# Designing a minibinder against a Streptomyces muconolactone Delta-isomerase family protein

Target sequence: MDYDNRRSPRRCSPPPSTSASPPASRSWRASPLQSTLRRDGWREYFVEFVLGDAGGLAPDQLADKWQQEAVAAGNAASAGLLRRLWLRPDGLPALGGWQATDRETLDRALEGLPMAPWLMRPVTHLDPHPSDPVEQAFAV

Starting binder sequence: MRSPRERNIRFYRVLQRIRYEFMTRPGGDAVEEAFRLIEEAPFTDEEKRAAYRLFYQFSRERQARRAAQ

Structure prediction before any mutation:
Amino acid sequence: MDYDNRRSPRRCSPPPSTSASPPASRSWRASPLQSTLRRDGWREYFVEFVLGDAGGLAPDQLADKWQQEAVAAGNAASAGLLRRLWLRPDGLPALGGWQATDRETLDRALEGLPMAPWLMRPVTHLDPHPSDPVEQAFAV
Amino acid sequence: MRSPRERNIRFYRVLQRIRYEFMTRPGGDAVEEAFRLIEEAPFTDEEKRAAYRLFYQFSRERQARRAAQ
């Protein structure tokens, strides 16, 4: 039940969240939400992250790469490339709403992700739907 | 589930679900709940060790962040 060595993972529960860390001043300016806003002139892409050939990875390696991928997703969001990331209830595939000036730029970003060698990444280019309430609000 | 590939797909899927539960569970028992889910998961001993190590790291990071406040 525990780690197989000296580990005692059940002894430690984190305290309740009492985070008093104030957000950065002017969080609007530095907010990840602003970095993920739709950018005019950029194309939108729906990306599925399907685990492909990872049979050669040990569980520790897979977990480590997955954690590195989460960091890279945050970086992509800060760069404005990743707008949303979703998890299906069954856990696979992970789903992403991306944007980029063109498909080649998107592909370079996706190929740079730590799990790229082990993922199949179907990409669908999407145009705004004419019935999208968000697009209709901005068409005035 | 017999091939290494199929076991890794399952491991990855279940690990993502446990992380979701860990991130969304309020209160101070989130780490204990994650460890319980790891024990109940259909994992090999090697997979359990990897999962415990990962979630222990998440717990330490949460504690360190709070201590720096």
């Amino acid at each position: 039940m525990d780690y197989d060595n000296r580990r005692s993972p059940r002894r430690c529960s984190p305290p309740p969240s009492t985070s008093a860390s104030p957000p950065a001043s002017r969080s609007w300016r530095a907010s990840p939400l602003q970095s993920t806003l739709r950018r005019d002139g950029w194309r939108e892409y729906f990306v599925e992250f399907v685990l492909g050939d990872a049979g050669g990875l040990a569980p520790d390696q897979l977990a480590d790469k997955w954690q590195q991928e989460a960091v890279a997703a945050g970086n992509a969001a800060s760069a404005g490339l990743l707008r949303r990331l979703w998890l299906r209830p069954d856990g696979l595939p992970a789903l992403g709403g991306w944007q980029a000036t063109d498909r080649e730029t998107l592909d370079r970003a996706l190929e740079g992700l730590p799990m790229a060698p082990w993922l199949m990444r179907p990409v669908t280019h999407l145009d705004p739907h004419p019935s999208d309430p968000v697009e209709q609000a901005f068409a005035v | 589930m017999r091939s290494p590939r199929e076991r890794n797909i399952r491991f990855y899927r279940v690990l993502q679900r446990i992380r979701y539960e860990f991130m969304t569970r309020p209160g101070g028992d989130a780490v204990e709940e994650a460890f319980r889910l790891i024990e109940e998961a259909p994992f090999t001993d090697e997979e359990k060790r990897a999962a415990y190590r990962l979630f222990y790291q998440f717990s330490r990071e949460r504690q360190a962040r709070r201590a720096a406040q």

All structures and binding outcomes described here are computed rather than measured.

## Candidate 1

F11Y + Q16I + E39D + R62K comes out behind the starting binder in the prediction. In that reference, binder F11 rests on target P59, and Q16 lies against target W66 and L87, while E39 and R62 have no steady contact. The candidate cannot be placed reliably, so the cause is unresolved.

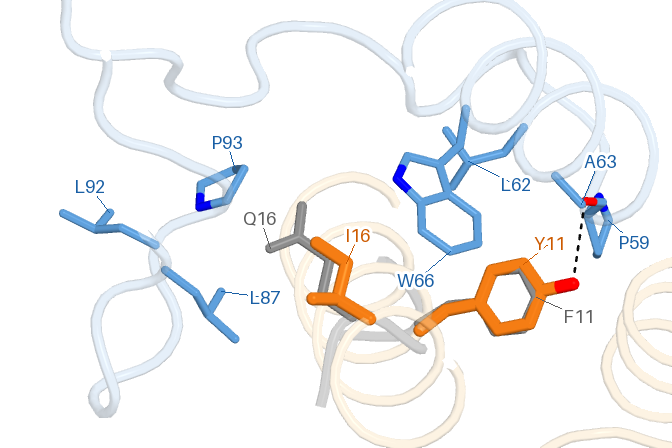
Q16I and F11Y near target P59, W66 and L87, with old side chains gray, new ones orange and target residues blue. Throughout, dashed lines are the polar contacts of just the one model drawn; the description keeps to bonds found in a majority of the models.

## Candidate 2

Predicted affinity falls with E46P + Y52Q + R53H + R66K, and the binding mode becomes uncertain. Binder R53, in helix 3, forms salt bridges with target D60 and D64, which a shorter, mostly neutral histidine would struggle to keep. Proline also replaces the glutamate that touches target P59.

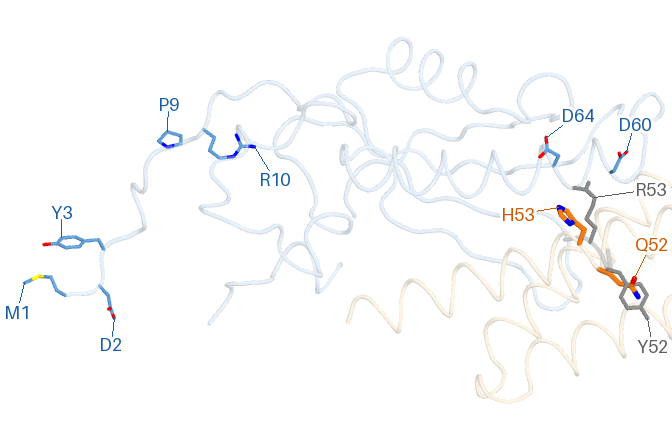
R53H and Y52Q, with target residues including D60 and D64.

## Candidate 3

F35Y + E39D is predicted to be harmless, though no improvement, and the reference stays. Neither helix 2 position originally holds a contact. The binder shifts, but its new tyrosine only grazes target P14 and P15.

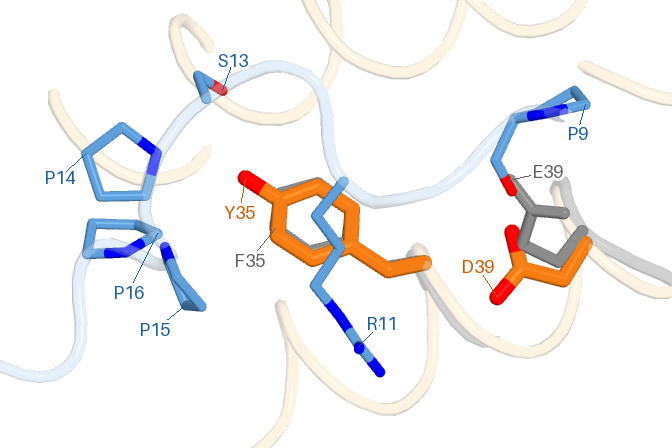
F35Y and E39D with target P14 and P15, the old binder laid onto the new pose.

## Candidate 4

R19H + L54F is expected to hurt, and yields no dependable model of the complex. Binder R19 and L54 both lean on target W66, with L54 also reaching Q67. Rigid rings may fit there less readily than the original side chains.

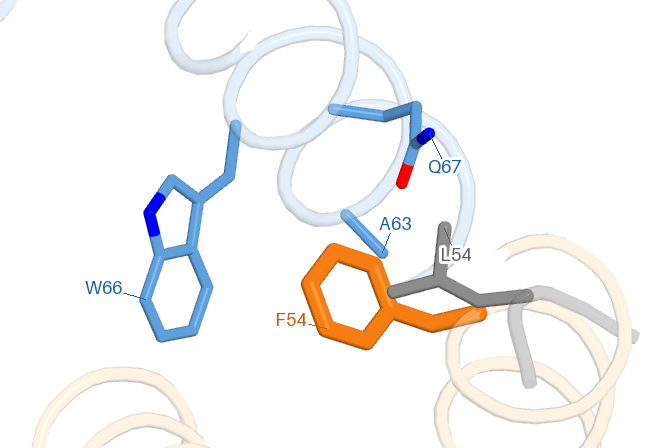
L54F beside target A63, W66 and Q67.

## Candidate 5

With I9V + G28H + A51G + R66K, computed binding goes down. Binder V9 actually sits more firmly against target L51 and L92 than isoleucine does, and the other substitutions lie outside the interface. The binder moves, gaining contacts with target A63 and losing one with G55. The contacts do not explain the decline, although glycine at 51 could destabilize helix 3.

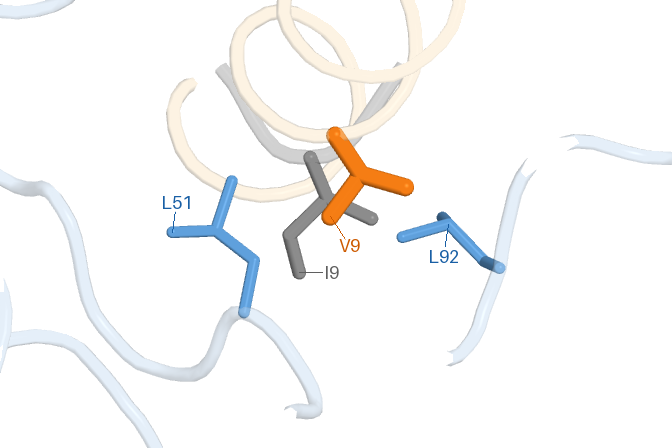
I9V with target L51 and L92, the old binder laid onto the new pose.

## Candidate 6

L15G + E61Q comes out far behind in the prediction, with no reliable placement. Binder L15 lies against target W66, whereas E61 only brushes target Q67. Glycine removes a hydrophobic side chain and tends to loosen helices, making it the likelier cause.

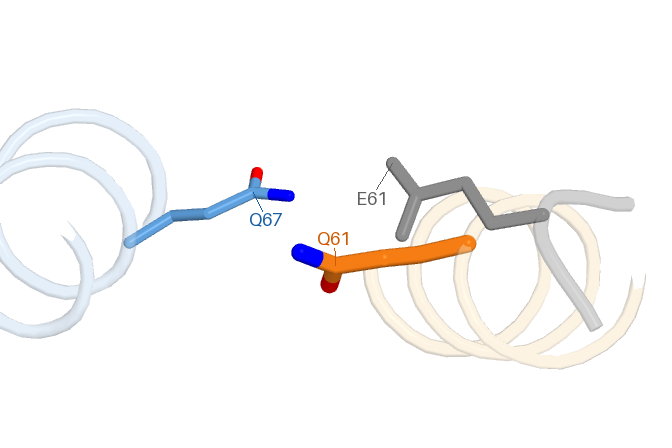
E61Q near target Q67, the variant laid onto the earlier design's pose.

## Candidate 7

Y12W + K48R is predicted to be harmful. Binder Y12 nestles among target L51, L62, W66, L92 and M115, while K48 has no lasting contact. The new complex is uncertain, but tryptophan may be too bulky for this hydrophobic pocket.

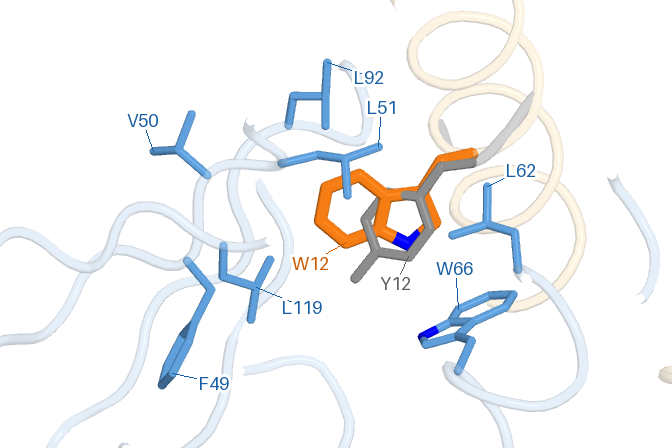
Y12W among target residues including L51, L62, W66 and L92.

## Candidate 8

Predicted affinity rises with Q16Y + L54V, which becomes the reference. Binder Y16 meets target W66 and L87 as glutamine does, but its ring offers these nonpolar residues a broader surface. The smaller V54 touches target W66 and Q67 only lightly.

The binder also resettles: Y12 gains a hydrogen bond to the backbone of target L62, and N8 loses one to target L57. Neither substitution can be credited alone.

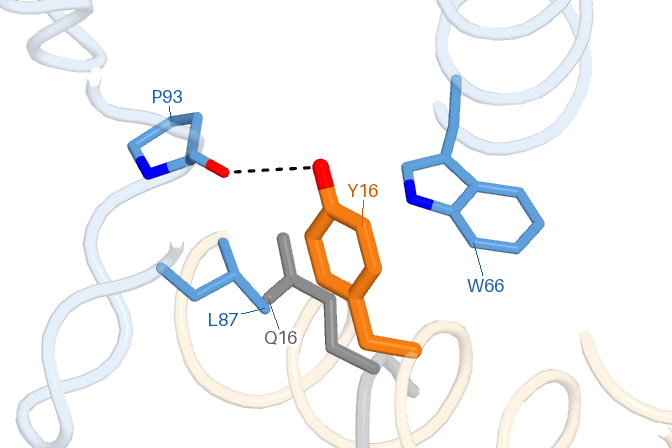
Q16Y with target W66 and L87, the old binder laid onto the new pose.

## Candidate 9

R5N + F11L is expected to help, and both substitutions are carried forward. Binder R5 hydrogen bonds to the backbone of target L51, whereas N5 bonds to the backbone of G52, A54 and G55 and rests against D53. A short amide, able to donate and accept hydrogen bonds, plausibly suits this glycine-rich loop.

Binder L11 retains the contacts with target P59 and L62 but gives up A63. As the pose adjusts, binder R13 releases target D90.

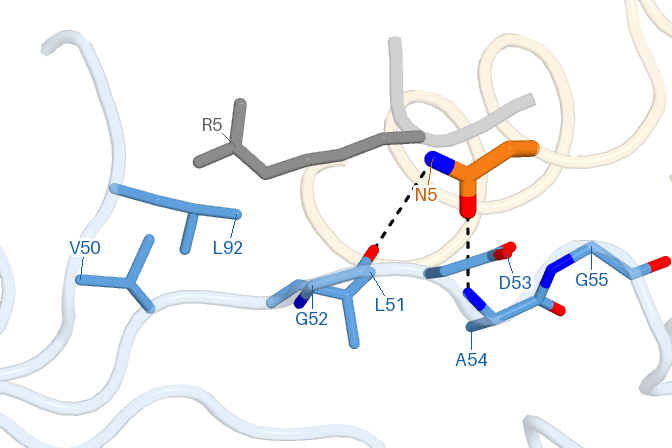
R5N beside target G52, D53, A54 and G55.

## Candidate 10

Computed binding goes down sharply with L15K + E47M, and no convincing pose emerges. Binder L15 covers target A63 and W66, and E47 touches target P59. Lysine would bring charge to a nonpolar patch. Together with the glycine result, this suggests that position 15 needs a hydrophobic side chain.

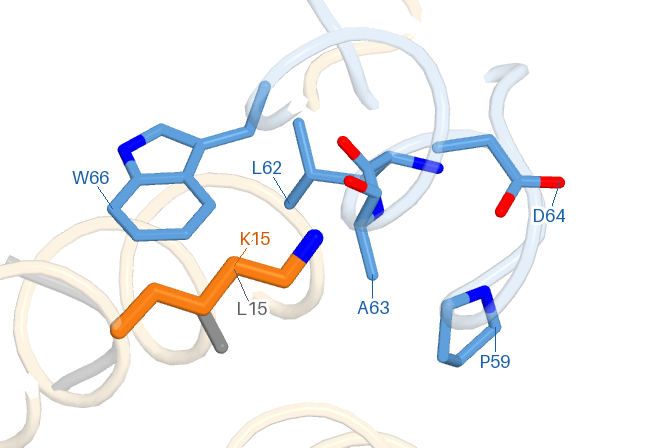
L15K near target A63 and W66, the variant laid onto the earlier design's pose.

## Candidate 11

P4A + R17Q leaves predicted affinity about level and is not adopted. Alanine preserves the binder's contact with target G55, and glutamine loses only a glancing touch on target P89. Neither original side chain appears essential.

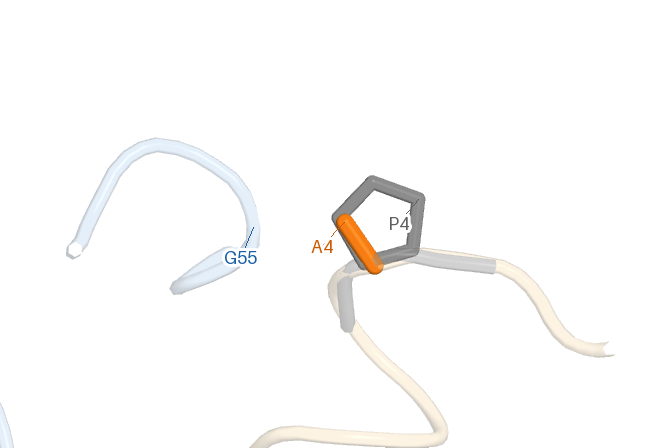
P4A with target G55, the old binder laid onto the new pose.

## Candidate 12

N5S + R17K + E46R + V54I is expected to hurt badly. Serine may be too short to reproduce the hydrogen bonds between binder N5 and the target loop. However, the residues facing target P59 (binder E46) and W66 and Q67 (binder V54) change too, and without a trustworthy pose their effects cannot be separated.

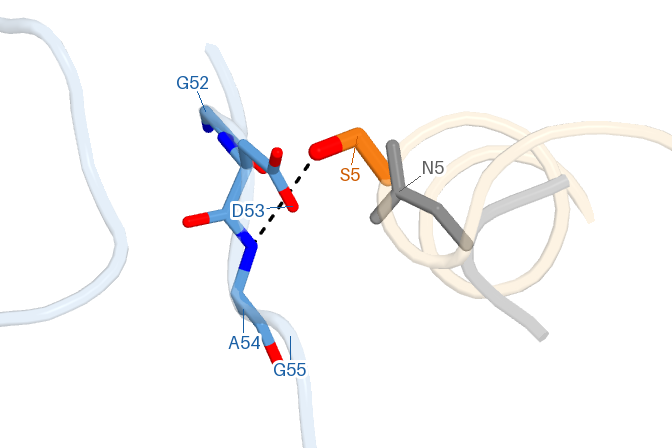
N5S beside target G52, D53, A54 and G55.

## Candidate 13

N8A + Y12I + Y20R + R62K comes out ahead in the prediction and is the new reference. Binder A8 rests on target A54, giving up asparagine's hydrogen bonds to the backbone of A54 and L57. Binder I12 keeps target L62 and W66, and trades L51 and M115 for L92. Positions 20 and 62 remain out of contact.

The smaller side chains may let helix 1 seat more comfortably. In the shifted pose, binder R13 regains its hydrogen bond to the backbone of target D90.

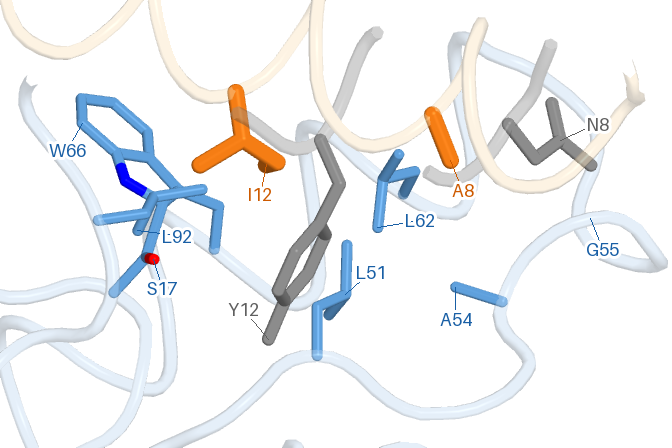
Y12I and N8A with target residues including A54, L62, W66 and L92.

## Candidate 14

Predicted affinity falls steeply with I12Y + R19I + M23H + E46F, leaving the pose unresolved. Tyrosine returns to the pocket of target L62, W66 and L92, but earlier references accommodate it, so it is not clearly responsible. Replacing binder R19 at target W66, or E46 at target P59, could matter as much.

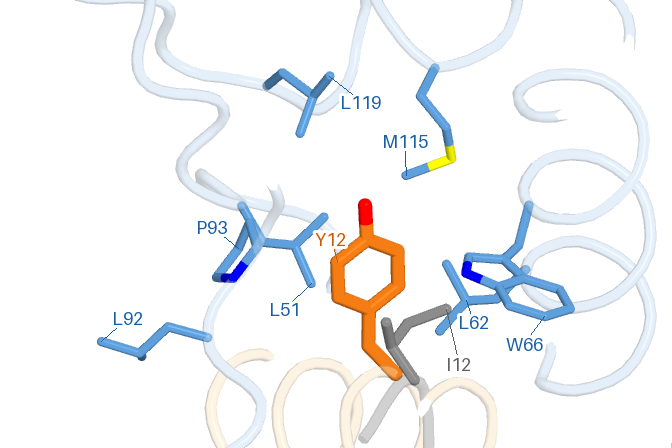
I12Y among target residues including L62, W66 and L92.

## Candidate 15

R19M + Q57N is predicted to be neutral, so the reference stands. Although the pose moves, binder M19 still lies on target W66, and N57 preserves the hydrogen bond to target Q67. Position 19 may depend more on a long, flexible chain than on charge.

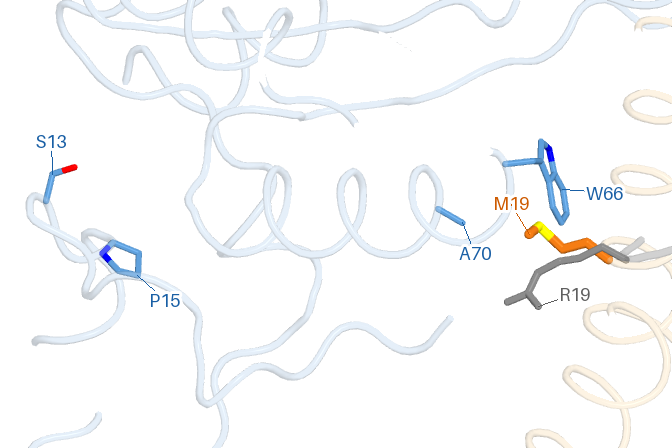
R19M with target residues including W66 and A70.

## Candidate 16

With Y16D + R19F, computed binding goes down. Binder Y16 spans target W66, L87 and L92. Aspartate hydrogen bonds to W66 and still touches L87, but loses L92, as does binder I12 in the shifted pose. Binder F19 maintains contact with target W66. The new hydrogen bond probably cannot repay lost packing and a charge beside leucines.

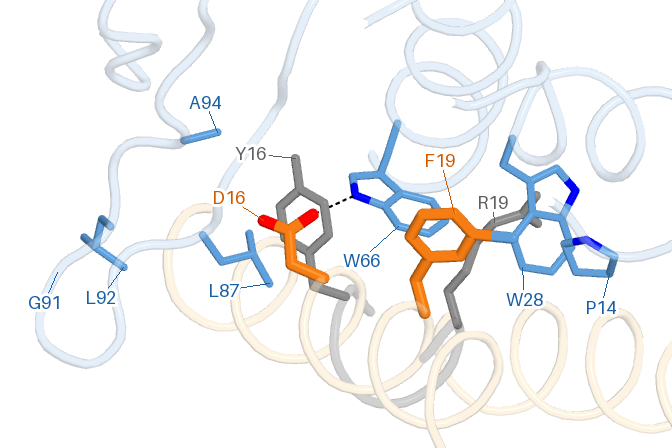
Y16D and R19F with target residues including W66, L87 and L92.

## Candidate 17

A8E + R19Y + A50K + R53K is predicted to be very harmful, and the binder cannot be positioned with confidence. Long, charged residues replace binder A8, against target A54, and A50, against target P59 and D60, where room may be scarce. Lysine at 53 keeps the charge but may not match arginine's bonding to target D60 and D64, and position 19 again receives a ring.

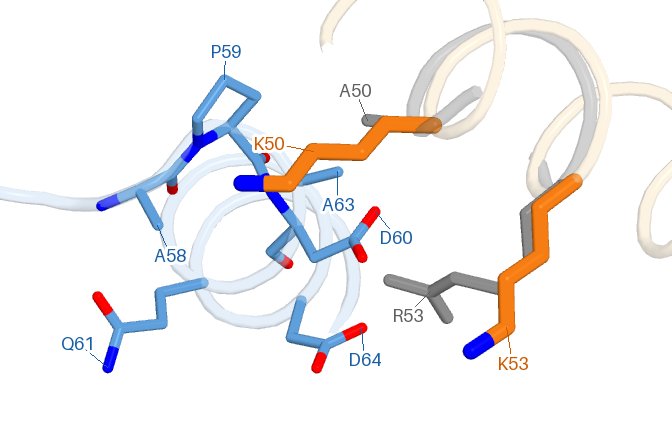
R53K and A50K near target P59, D60 and D64, the variant laid onto the earlier design's pose.

## What the target favors

The best design is candidate 13, which comes out far ahead of the start in the prediction and has a confidently modelled interface. It carries R5N + N8A + F11L + Y12I + Q16Y + Y20R + L54V + R62K.

Final binder sequence: MRSPNERAIRLIRVLYRIRREFMTRPGGDAVEEAFRLIEEAPFTDEEKRAAYRVFYQFSREKQARRAAQ

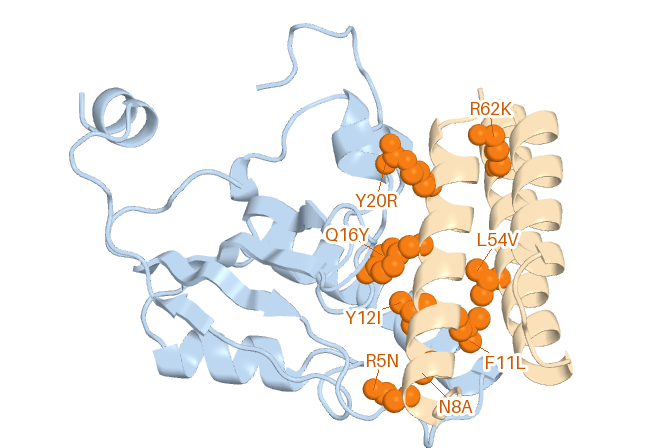
The final complex, with the target pale blue, the binder pale orange and side chains that differ from the start as orange spheres.

The predictions favor hydrophobic packing around target W66 and its neighbors L62, A63, L87 and L92. Helix 1 of the binder supplies compact I12, aliphatic L15, aromatic Y16 and a long, flexible arginine or methionine at 19, while helix 3 adds F58. Binder L11 and the small A50 cover target P59, and the small A8 fits against target A54.

Polar contacts border this patch. Binder N5 bonds to the backbone of target G52 and A54, R13 to the backbone of target D90, and an amide at 57 to target Q67. Binder R53 pairs with target D60 and D64.

The predictions argue against glycine or lysine at binder position 15, tryptophan at 12, aspartate or isoleucine at 16, rings or isoleucine at 19, residues larger than valine at 54, long charged side chains at 8 and 50, and replacing N5 or R53. Since every candidate combines substitutions, each of these preferences remains an inference.